Mutating a minibinder against a 3'-5' exoribonuclease

The target is a 3'-5' exoribonuclease from Eubacteriales: MRIFFDTEFTGLRKDTTLISIGLVAESGDKFYAEFTDYDETKCDDWIRHNVLGNLFLYHVKETPDEKTLYMIDTKDGIACELNNWLQKFYSIEFVSDVCHYDMVLLIDLLSYGGTAFDLPAKIPAVCHDLNQDIARHYGISDEKAFDMSREDLVKDLCDKEIEGRKHNALYDAEVIKAIFDEIGTK

The starting design is a 66-residue minibinder: GEKTLLLAIVFDKDGDRYRLRFYEDDNTARLRFSRNGVDYETVEVPRDSAAEFRRAFIAAVRELLR

Structure prediction before any mutation:
């Protein structure tokens, strides 16, 4: 089962903390979580408004999707439920986009602050990086692929727009899946 | 039938911590709600009313957090 995911976090730093995570499985099952215990010392009033304004309570449609689990909890609460949610899938393969921080943060989350060796048996420590698929598809460098708008790629490759807000982790995960479905190495 | 968790929210308001869990199965939807670790009685609704009930409850939580 391929699972496409994205994270939002307090900064591109080693000591970063998770703000939100979104996961989309090939089955259509989805998971979205917002963390109540991210490092607020790095957040101003703008972040609080935009995090809340773009998170489940403000951006989610009035009728939540029945295939999506929506959460707002602490890191440990989310880790527990995400591990339970992942247990229903067989042969998990993670896909993300320029996934250095995303995959380290996911390992940290699912291991409860441990290492890749502390992951549950079904959870891989490897992530497929969509940026390399984009680079290969257009015959360009990884850096040039990184500079391309993912929303423009969805428009060009899929002739559609995905509903939602940029920088929402679930929306970004759906964008990753849409691009992967068209050009990803399967 | 097995109940599927669709919504799990924890929030703080005026020094109290609230926890909400919303479950659905083939026939019913179930809301579990607690304040400061004390569970209220579980609310169950017919599946036909589940979407409307979930929507109304999310709207109420949005207003509470404003």

The binder's first strand pairs with a target strand through backbone hydrogen bonds to Tyr70 and Ile72. The binder's helix lies against the target loop carrying Leu57 and Pro64, and binder arginines form salt bridges with target Glu66 and Glu81. Every structure and binding effect described here is a computed prediction, not a measurement.

Each step mutates the parent sequence, meaning the best design so far, and is compared with it. Residues belong to the binder unless marked as the target's.

Step 1. The binder takes lysine in place of Leu5, methionine in place of Leu6, lysine in place of Arg21 and phenylalanine in place of Glu24. The leucines pack against target Leu69 and Glu66 respectively, Arg21 pairs with target Glu81, and Glu24 sits near the like-charged target Glu66. The modelled interface deteriorates sharply, and no reliable placement emerges. Putting a charge into a hydrophobic contact at position 5 is one possible cause.

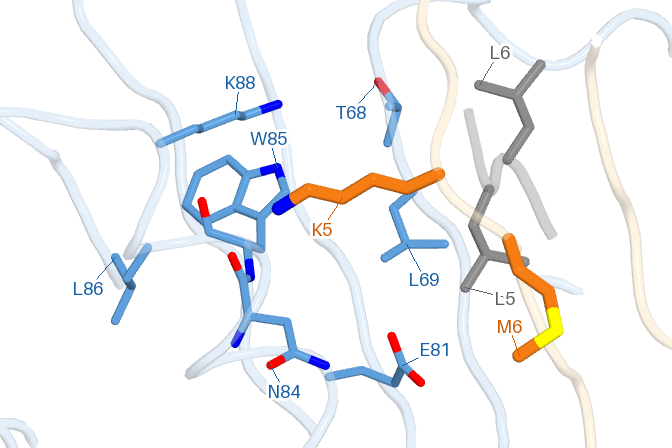
Met6 and Lys5 overlaid on the parent's pose near target Thr68, Leu69 and Glu81, with old side chains gray, new ones orange and target residues blue. Only one of the repeated predictions is pictured each time, with dashes for its possible hydrogen bonds; the description keeps to bonds found in a majority of the models.

Step 2. The mutations are phenylalanine in place of Arg54 and asparagine in place of Arg62. These helix arginines hydrogen-bond to the target loop's backbone and rest on target Pro64 and Leu57 respectively. Predicted binding is essentially unchanged. Both replacements keep the packing but lose the hydrogen bonds, which suggests those bonds are replaceable. The parent sequence stays.

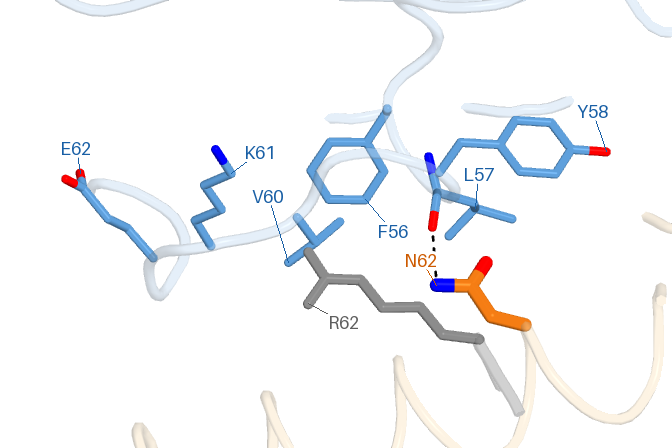
Asparagine in place of Arg62, near target Leu57, Tyr58 and Val60.

Step 3. This step puts tyrosine in place of Leu6, valine in place of Ile9, lysine in place of Arg54 and methionine in place of Arg62. Leu6 and Ile9 pack against target Glu66 and Ile72, while the arginines hold the target loop. The set is expected to hurt. The binder's position becomes uncertain, so contacts cannot explain the loss.

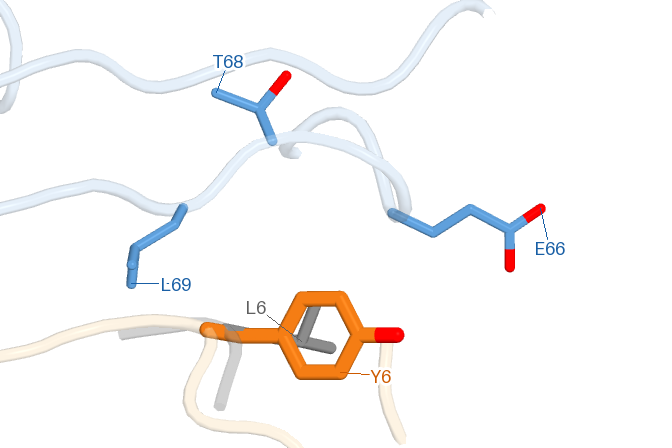
Tyrosine in place of Leu6, near target Glu66, Thr68 and Leu69.

Step 4. Next come tyrosine in place of Val10, which bonds to the backbone of target Ile72 and touches target Asp73, and valine in place of the loop-binding Arg62. The variant is predicted to bind more weakly, with no dependable pose. A large ring may crowd the end of the strand pairing.

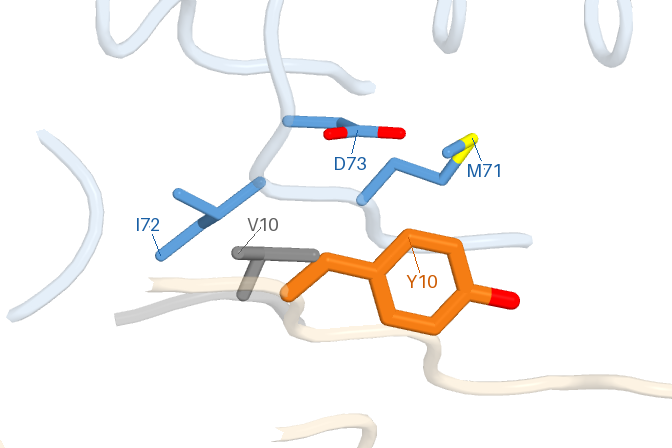
Tyrosine in place of Val10, beside target Met71, Ile72 and Asp73.

Step 5. The first strand receives valine in place of Ile9 and glycine in place of Val10, residues that lie against target Ile72 and Asp73. The modelled interface improves, and this becomes the parent sequence. Val9 only grazes target Ile72, but Gly10 keeps the backbone bond, Arg17 gains a salt bridge to target Asp73, and Leu65 reaches target Ile72. Arg54 loses its bond to target Pro64. Smaller side chains may let neighbours approach the target, though neither mutation is tested alone.

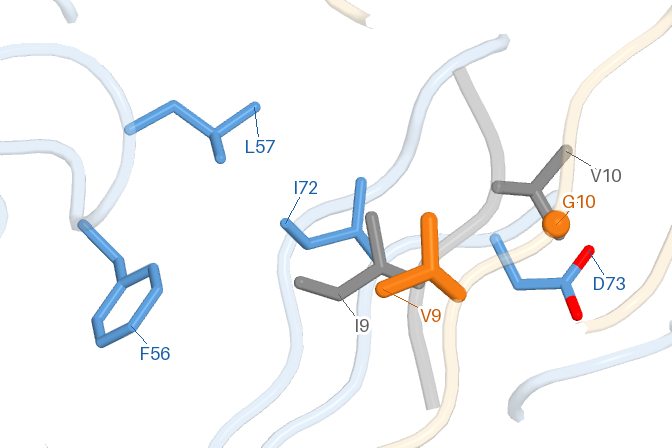
Val9 and Gly10 with target Phe56, Leu57, Ile72 and Asp73.

Step 6. The binder takes phenylalanine in place of Leu6, lysine in place of Glu24, leucine in place of Arg54 and valine in place of Ile58. Leu6 rests on target Glu66, Glu24 has no lasting contact, and the other two brush the target loop. Together they are predicted to destabilize the complex. The binder shifts: Val58 meets target Leu57 and Ile72, but Phe6 loses target Glu66 and Leu65 loses target Ile72. Lys24 hardly reaches target Glu66, so the charge reversal probably buys little.

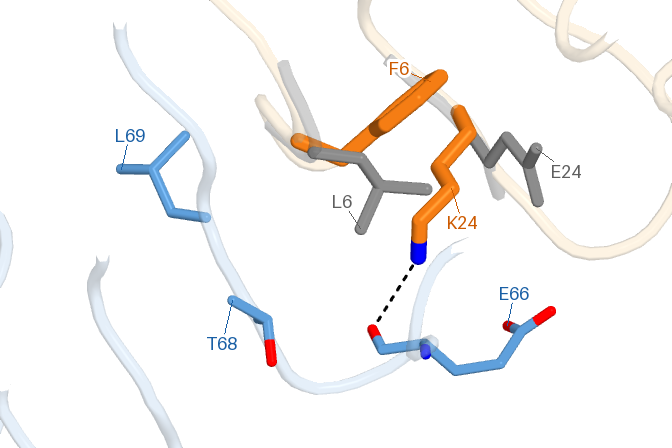
Phe6 and Lys24 near target Glu66, Thr68 and Leu69.

Step 7. This variant has phenylalanine in place of Leu5, threonine in place of Arg17, tyrosine in place of Glu24 and methionine in place of Arg62. Leu5 packs against target Leu69 and Arg17 pairs with target Asp73; the others make little or no contact. It is predicted to bind much more weakly and has no trustworthy placement. Threonine cannot form Arg17's salt bridge, which may contribute.

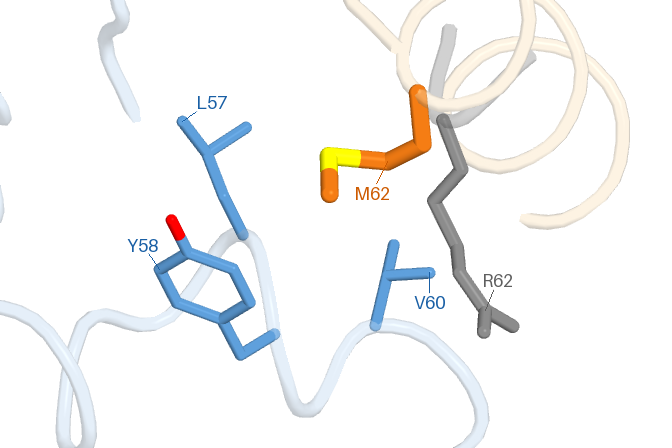
Methionine in place of Arg62, near target Leu57, Tyr58 and Val60.

Step 8. The mutations are aspartate in place of Gly10, whose backbone bonds to target Ile72, and methionine in place of Arg54, which skims target Thr63. The pair is expected to hurt badly, leaving the pose unresolved. Asp10 would add bulk and negative charge beside target Asp73, a plausible source of repulsion.

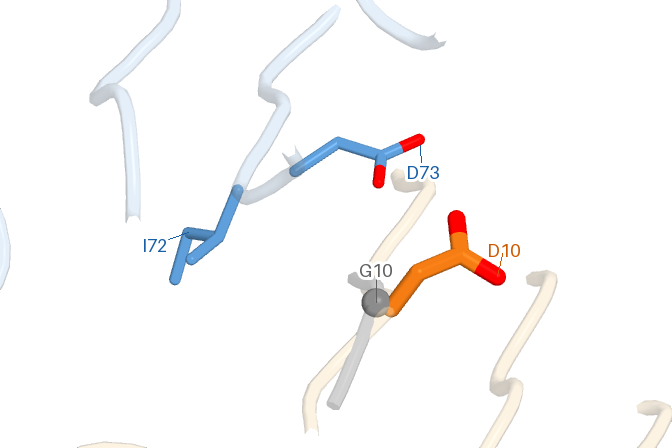
Aspartate in place of Gly10, beside target Ile72 and Asp73.

Step 9. This step puts tryptophan in place of Val9, histidine in place of Arg17, aspartate in place of Arg47 and leucine in place of Arg62. Arg17 pairs with target Asp73; the others lightly touch target Ile72, Glu66 and Leu57 respectively. The modelled interface deteriorates severely, and no convincing pose remains. Crowding at position 9 and lost positive charge near an acidic surface are both candidates.

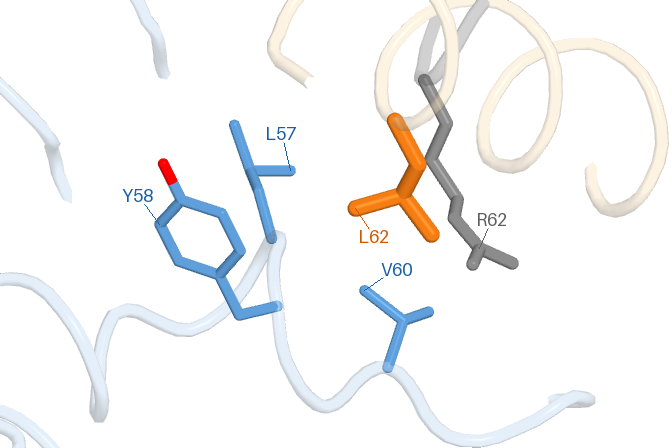
Leucine in place of Arg62, near target Leu57, Tyr58 and Val60.

Step 10. The binder takes glutamine in place of Leu5, threonine in place of Val9, lysine in place of Arg17 and isoleucine in place of Leu65. The three aliphatic residues touch target Leu69, Ile72 and Leu57, and Arg17 pairs with target Asp73. The combination is predicted to weaken binding greatly, with no settled pose. Polar groups at 5 and 9 may suit their hydrophobic partners poorly.

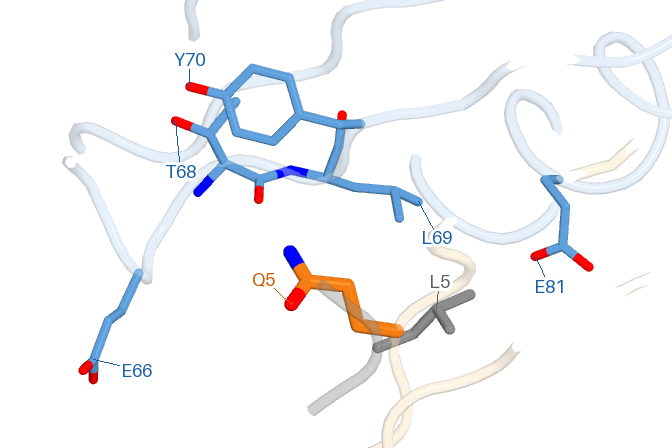
Gln5 overlaid on the parent's pose, near target Thr68, Leu69 and Tyr70.

Step 11. Here the mutations are valine in place of Glu24, glutamine in place of Asp25, asparagine in place of Arg62 and arginine in place of Leu65. Neither acidic residue holds a contact, Arg62 grazes the target loop, and Leu65 rests on target Leu57 and Ile72. They are predicted to stabilize the complex, and all are carried forward. Arg65 forms a salt bridge with target Glu34 while packing against target Phe56 and Ile72. Val24 meets target Glu66, Asn62 meets target Phe56, and Gln25 stays clear. The helix adds contacts with target Pro64, Thr68 and Tyr70, although Arg19 loses a bridge to target Asp73. Less negative charge probably suits this acidic surface, but the credit cannot be divided.

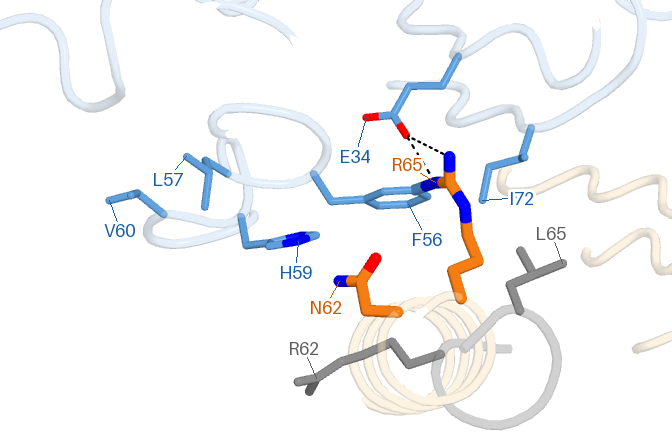
Arg65 and Asn62 with target Glu34, Phe56, Leu57 and Ile72.

Step 12. This variant has leucine in place of Ala8 and alanine in place of each of Gly10, Arg17 and Arg19. Ala8 and Gly10 pair with the target strand, Ala8 also touching target Met71; Arg17 bridges to target Asp73, and Arg19 skims target Glu81. It is predicted to bind far more weakly and cannot be placed reliably. Added bulk along the strand or the missing charges could be responsible.

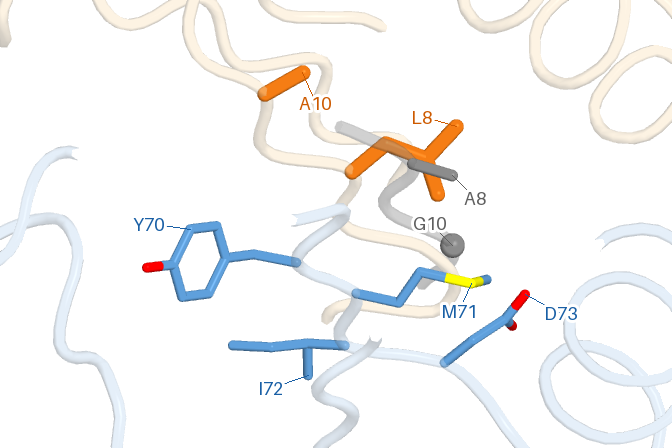
Leu8 and Ala10 along target Tyr70, Met71, Ile72 and Asp73.

Step 13. The helix receives histidine in place of Arg54, which bonds to the backbone of target Thr68, and tyrosine in place of Val61, which packs against target Ile72. The pair is expected to hurt. His54 lies on target Pro64 and Tyr70, and Tyr61 keeps target Ile72, but Ala51, Ile58 and Arg65 each lose a packing contact. The bulky tyrosine may prop the helix away.

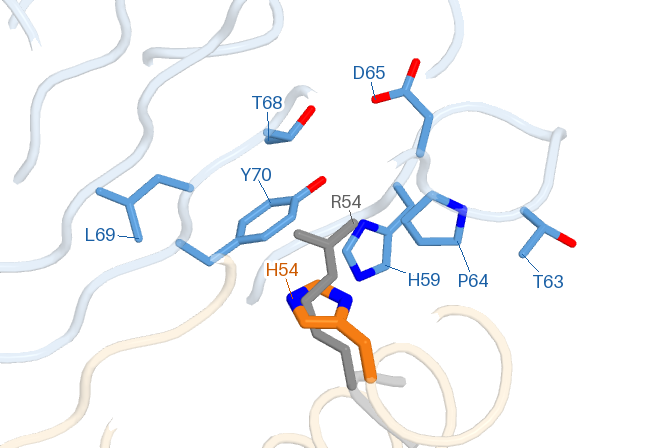
Histidine in place of Arg54, near target Pro64, Thr68 and Tyr70.

Step 14. Next come valine in place of Leu5, the partner of target Leu69, and tyrosine in place of Arg21, the partner of target Glu81. The modelled interface deteriorates markedly. Val5 keeps its contact, but Tyr21 scarcely reaches target Glu81, and Ile58 leaves target Tyr70. Losing Arg21's salt bridge is a likely cause, despite Arg19 regaining one with target Asp73.

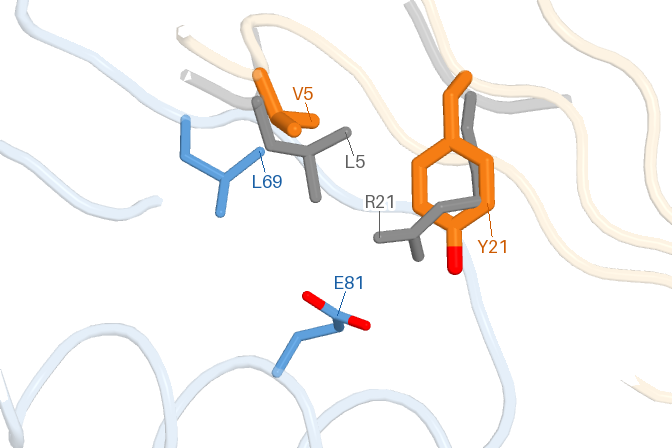
Val5 and Tyr21 with target Leu69 and Glu81.

Step 15. The binder takes isoleucine in place of Thr4, valine in place of Ala8, threonine in place of Arg30 and phenylalanine in place of Ser34. Thr4 brushes target Glu66, Ala8 rests on target Met71, and the third-strand residues 30 and 34 make no lasting contact. The set is predicted to strengthen binding and becomes the parent sequence. Ile4 packs against target Glu66, Val8 preserves alanine's contacts, and Arg19 bridges to target Asp73. Thr30 and Phe34 remain off the interface. Beta-branched residues favor strands and may steady the paired edge.

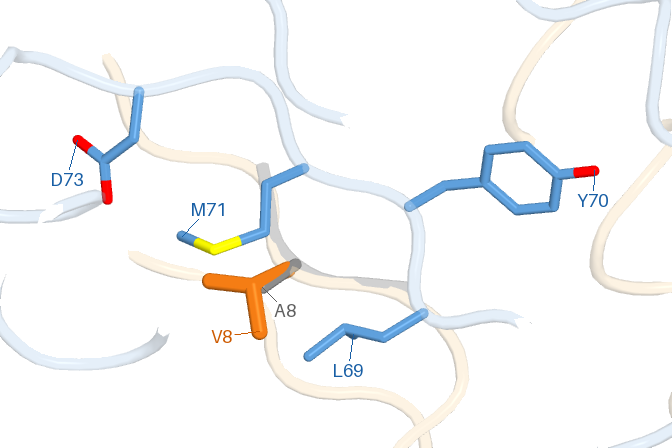
Valine in place of Ala8, near target Tyr70 and Met71.

Step 16. The mutations are glutamate in place of Val9, which grazes target Ile72, and alanine in place of Gly10, which bonds to that residue's backbone. They are predicted to destabilize the complex strongly, and no credible pose is found. A charge against isoleucine is probably costly, and even a methyl group at 10 may be unwelcome.

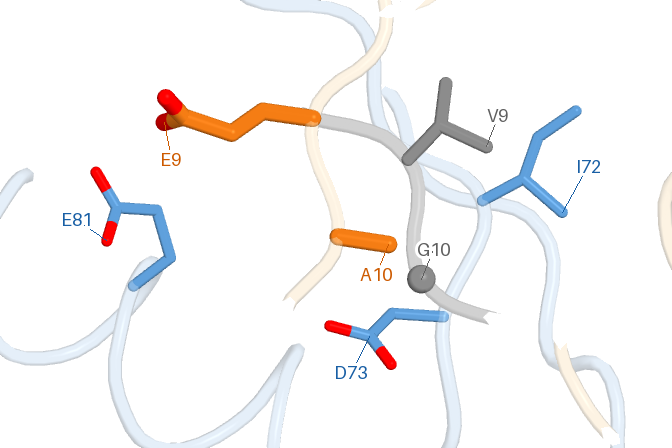
Glu9 and Ala10 near target Ile72, Asp73 and Glu81.

Step 17. This step puts phenylalanine in place of Arg54, which now bonds to the backbone of target Asp65 and Thr68 and rests on target Tyr70. The variant is predicted to bind more tightly and is kept. Phe54 packs among target Leu57, Pro64 and Tyr70. Ile58 leaves target Tyr70, but Val8, Val9 and Arg19 gain contacts. A nonpolar ring seems to suit this patch better than arginine's hydrogen bonds do. The same mutation brought no net gain in step 2, with asparagine at 62 and a different parent, so its value probably depends on its surroundings.

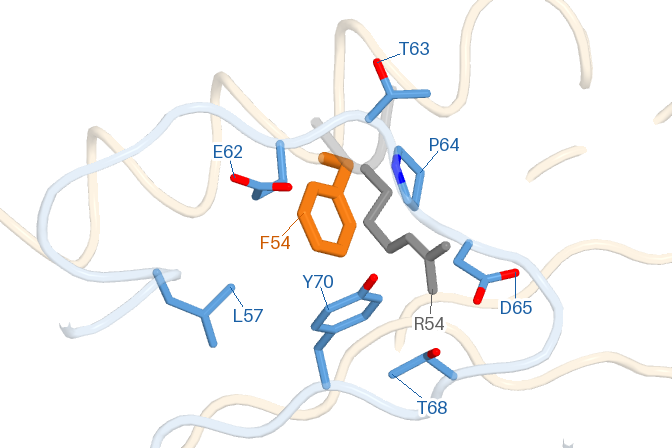
Phenylalanine in place of Arg54, among target Leu57, Pro64 and Tyr70.

The best design combines steps 5, 11, 15 and 17, and is predicted to bind far more tightly than the starting design: GEKILLLVVGFDKDGDRYRLRFYVQDNTATLRFFRNGVDYETVEVPRDSAAEFFRAFIAAVNELRR

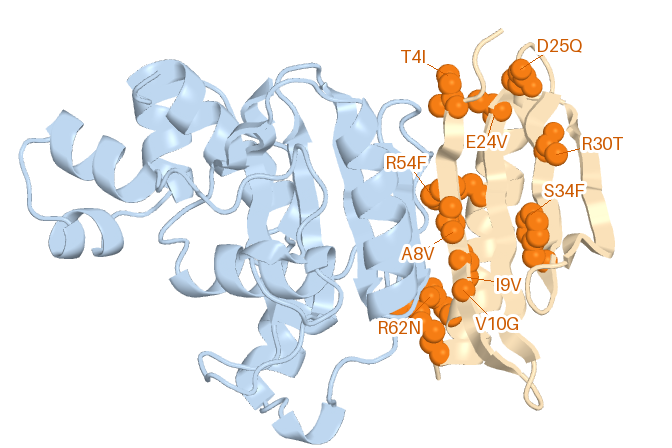
The final complex, with the target pale blue, the binder pale orange and side chains that differ from the start as orange spheres.

For this target, the predictions favor a binder strand whose positions 6, 8 and 10 pair with the backbone of target Tyr70 and Ile72. They favor aliphatic side chains along it, with leucine at 5 against target Leu69, valines at 8 and 9, and glycine at 10. On the helix, they favor phenylalanine at 54 against target Leu57, Pro64 and Tyr70, compact Val61 against target Ile72, and Asn62, which ends up bonded to the target loop's backbone. Around this core, arginines at 17, 19, 21, 47 and 65 meet the target's acidic Asp73, Glu81, Glu66 and Glu34.

The predictions disfavor large or charged residues at 9 and 10, replacing Leu5 or Leu6, and giving up Arg17 or Arg21. These cautions all come from combined mutations, so each is an inference.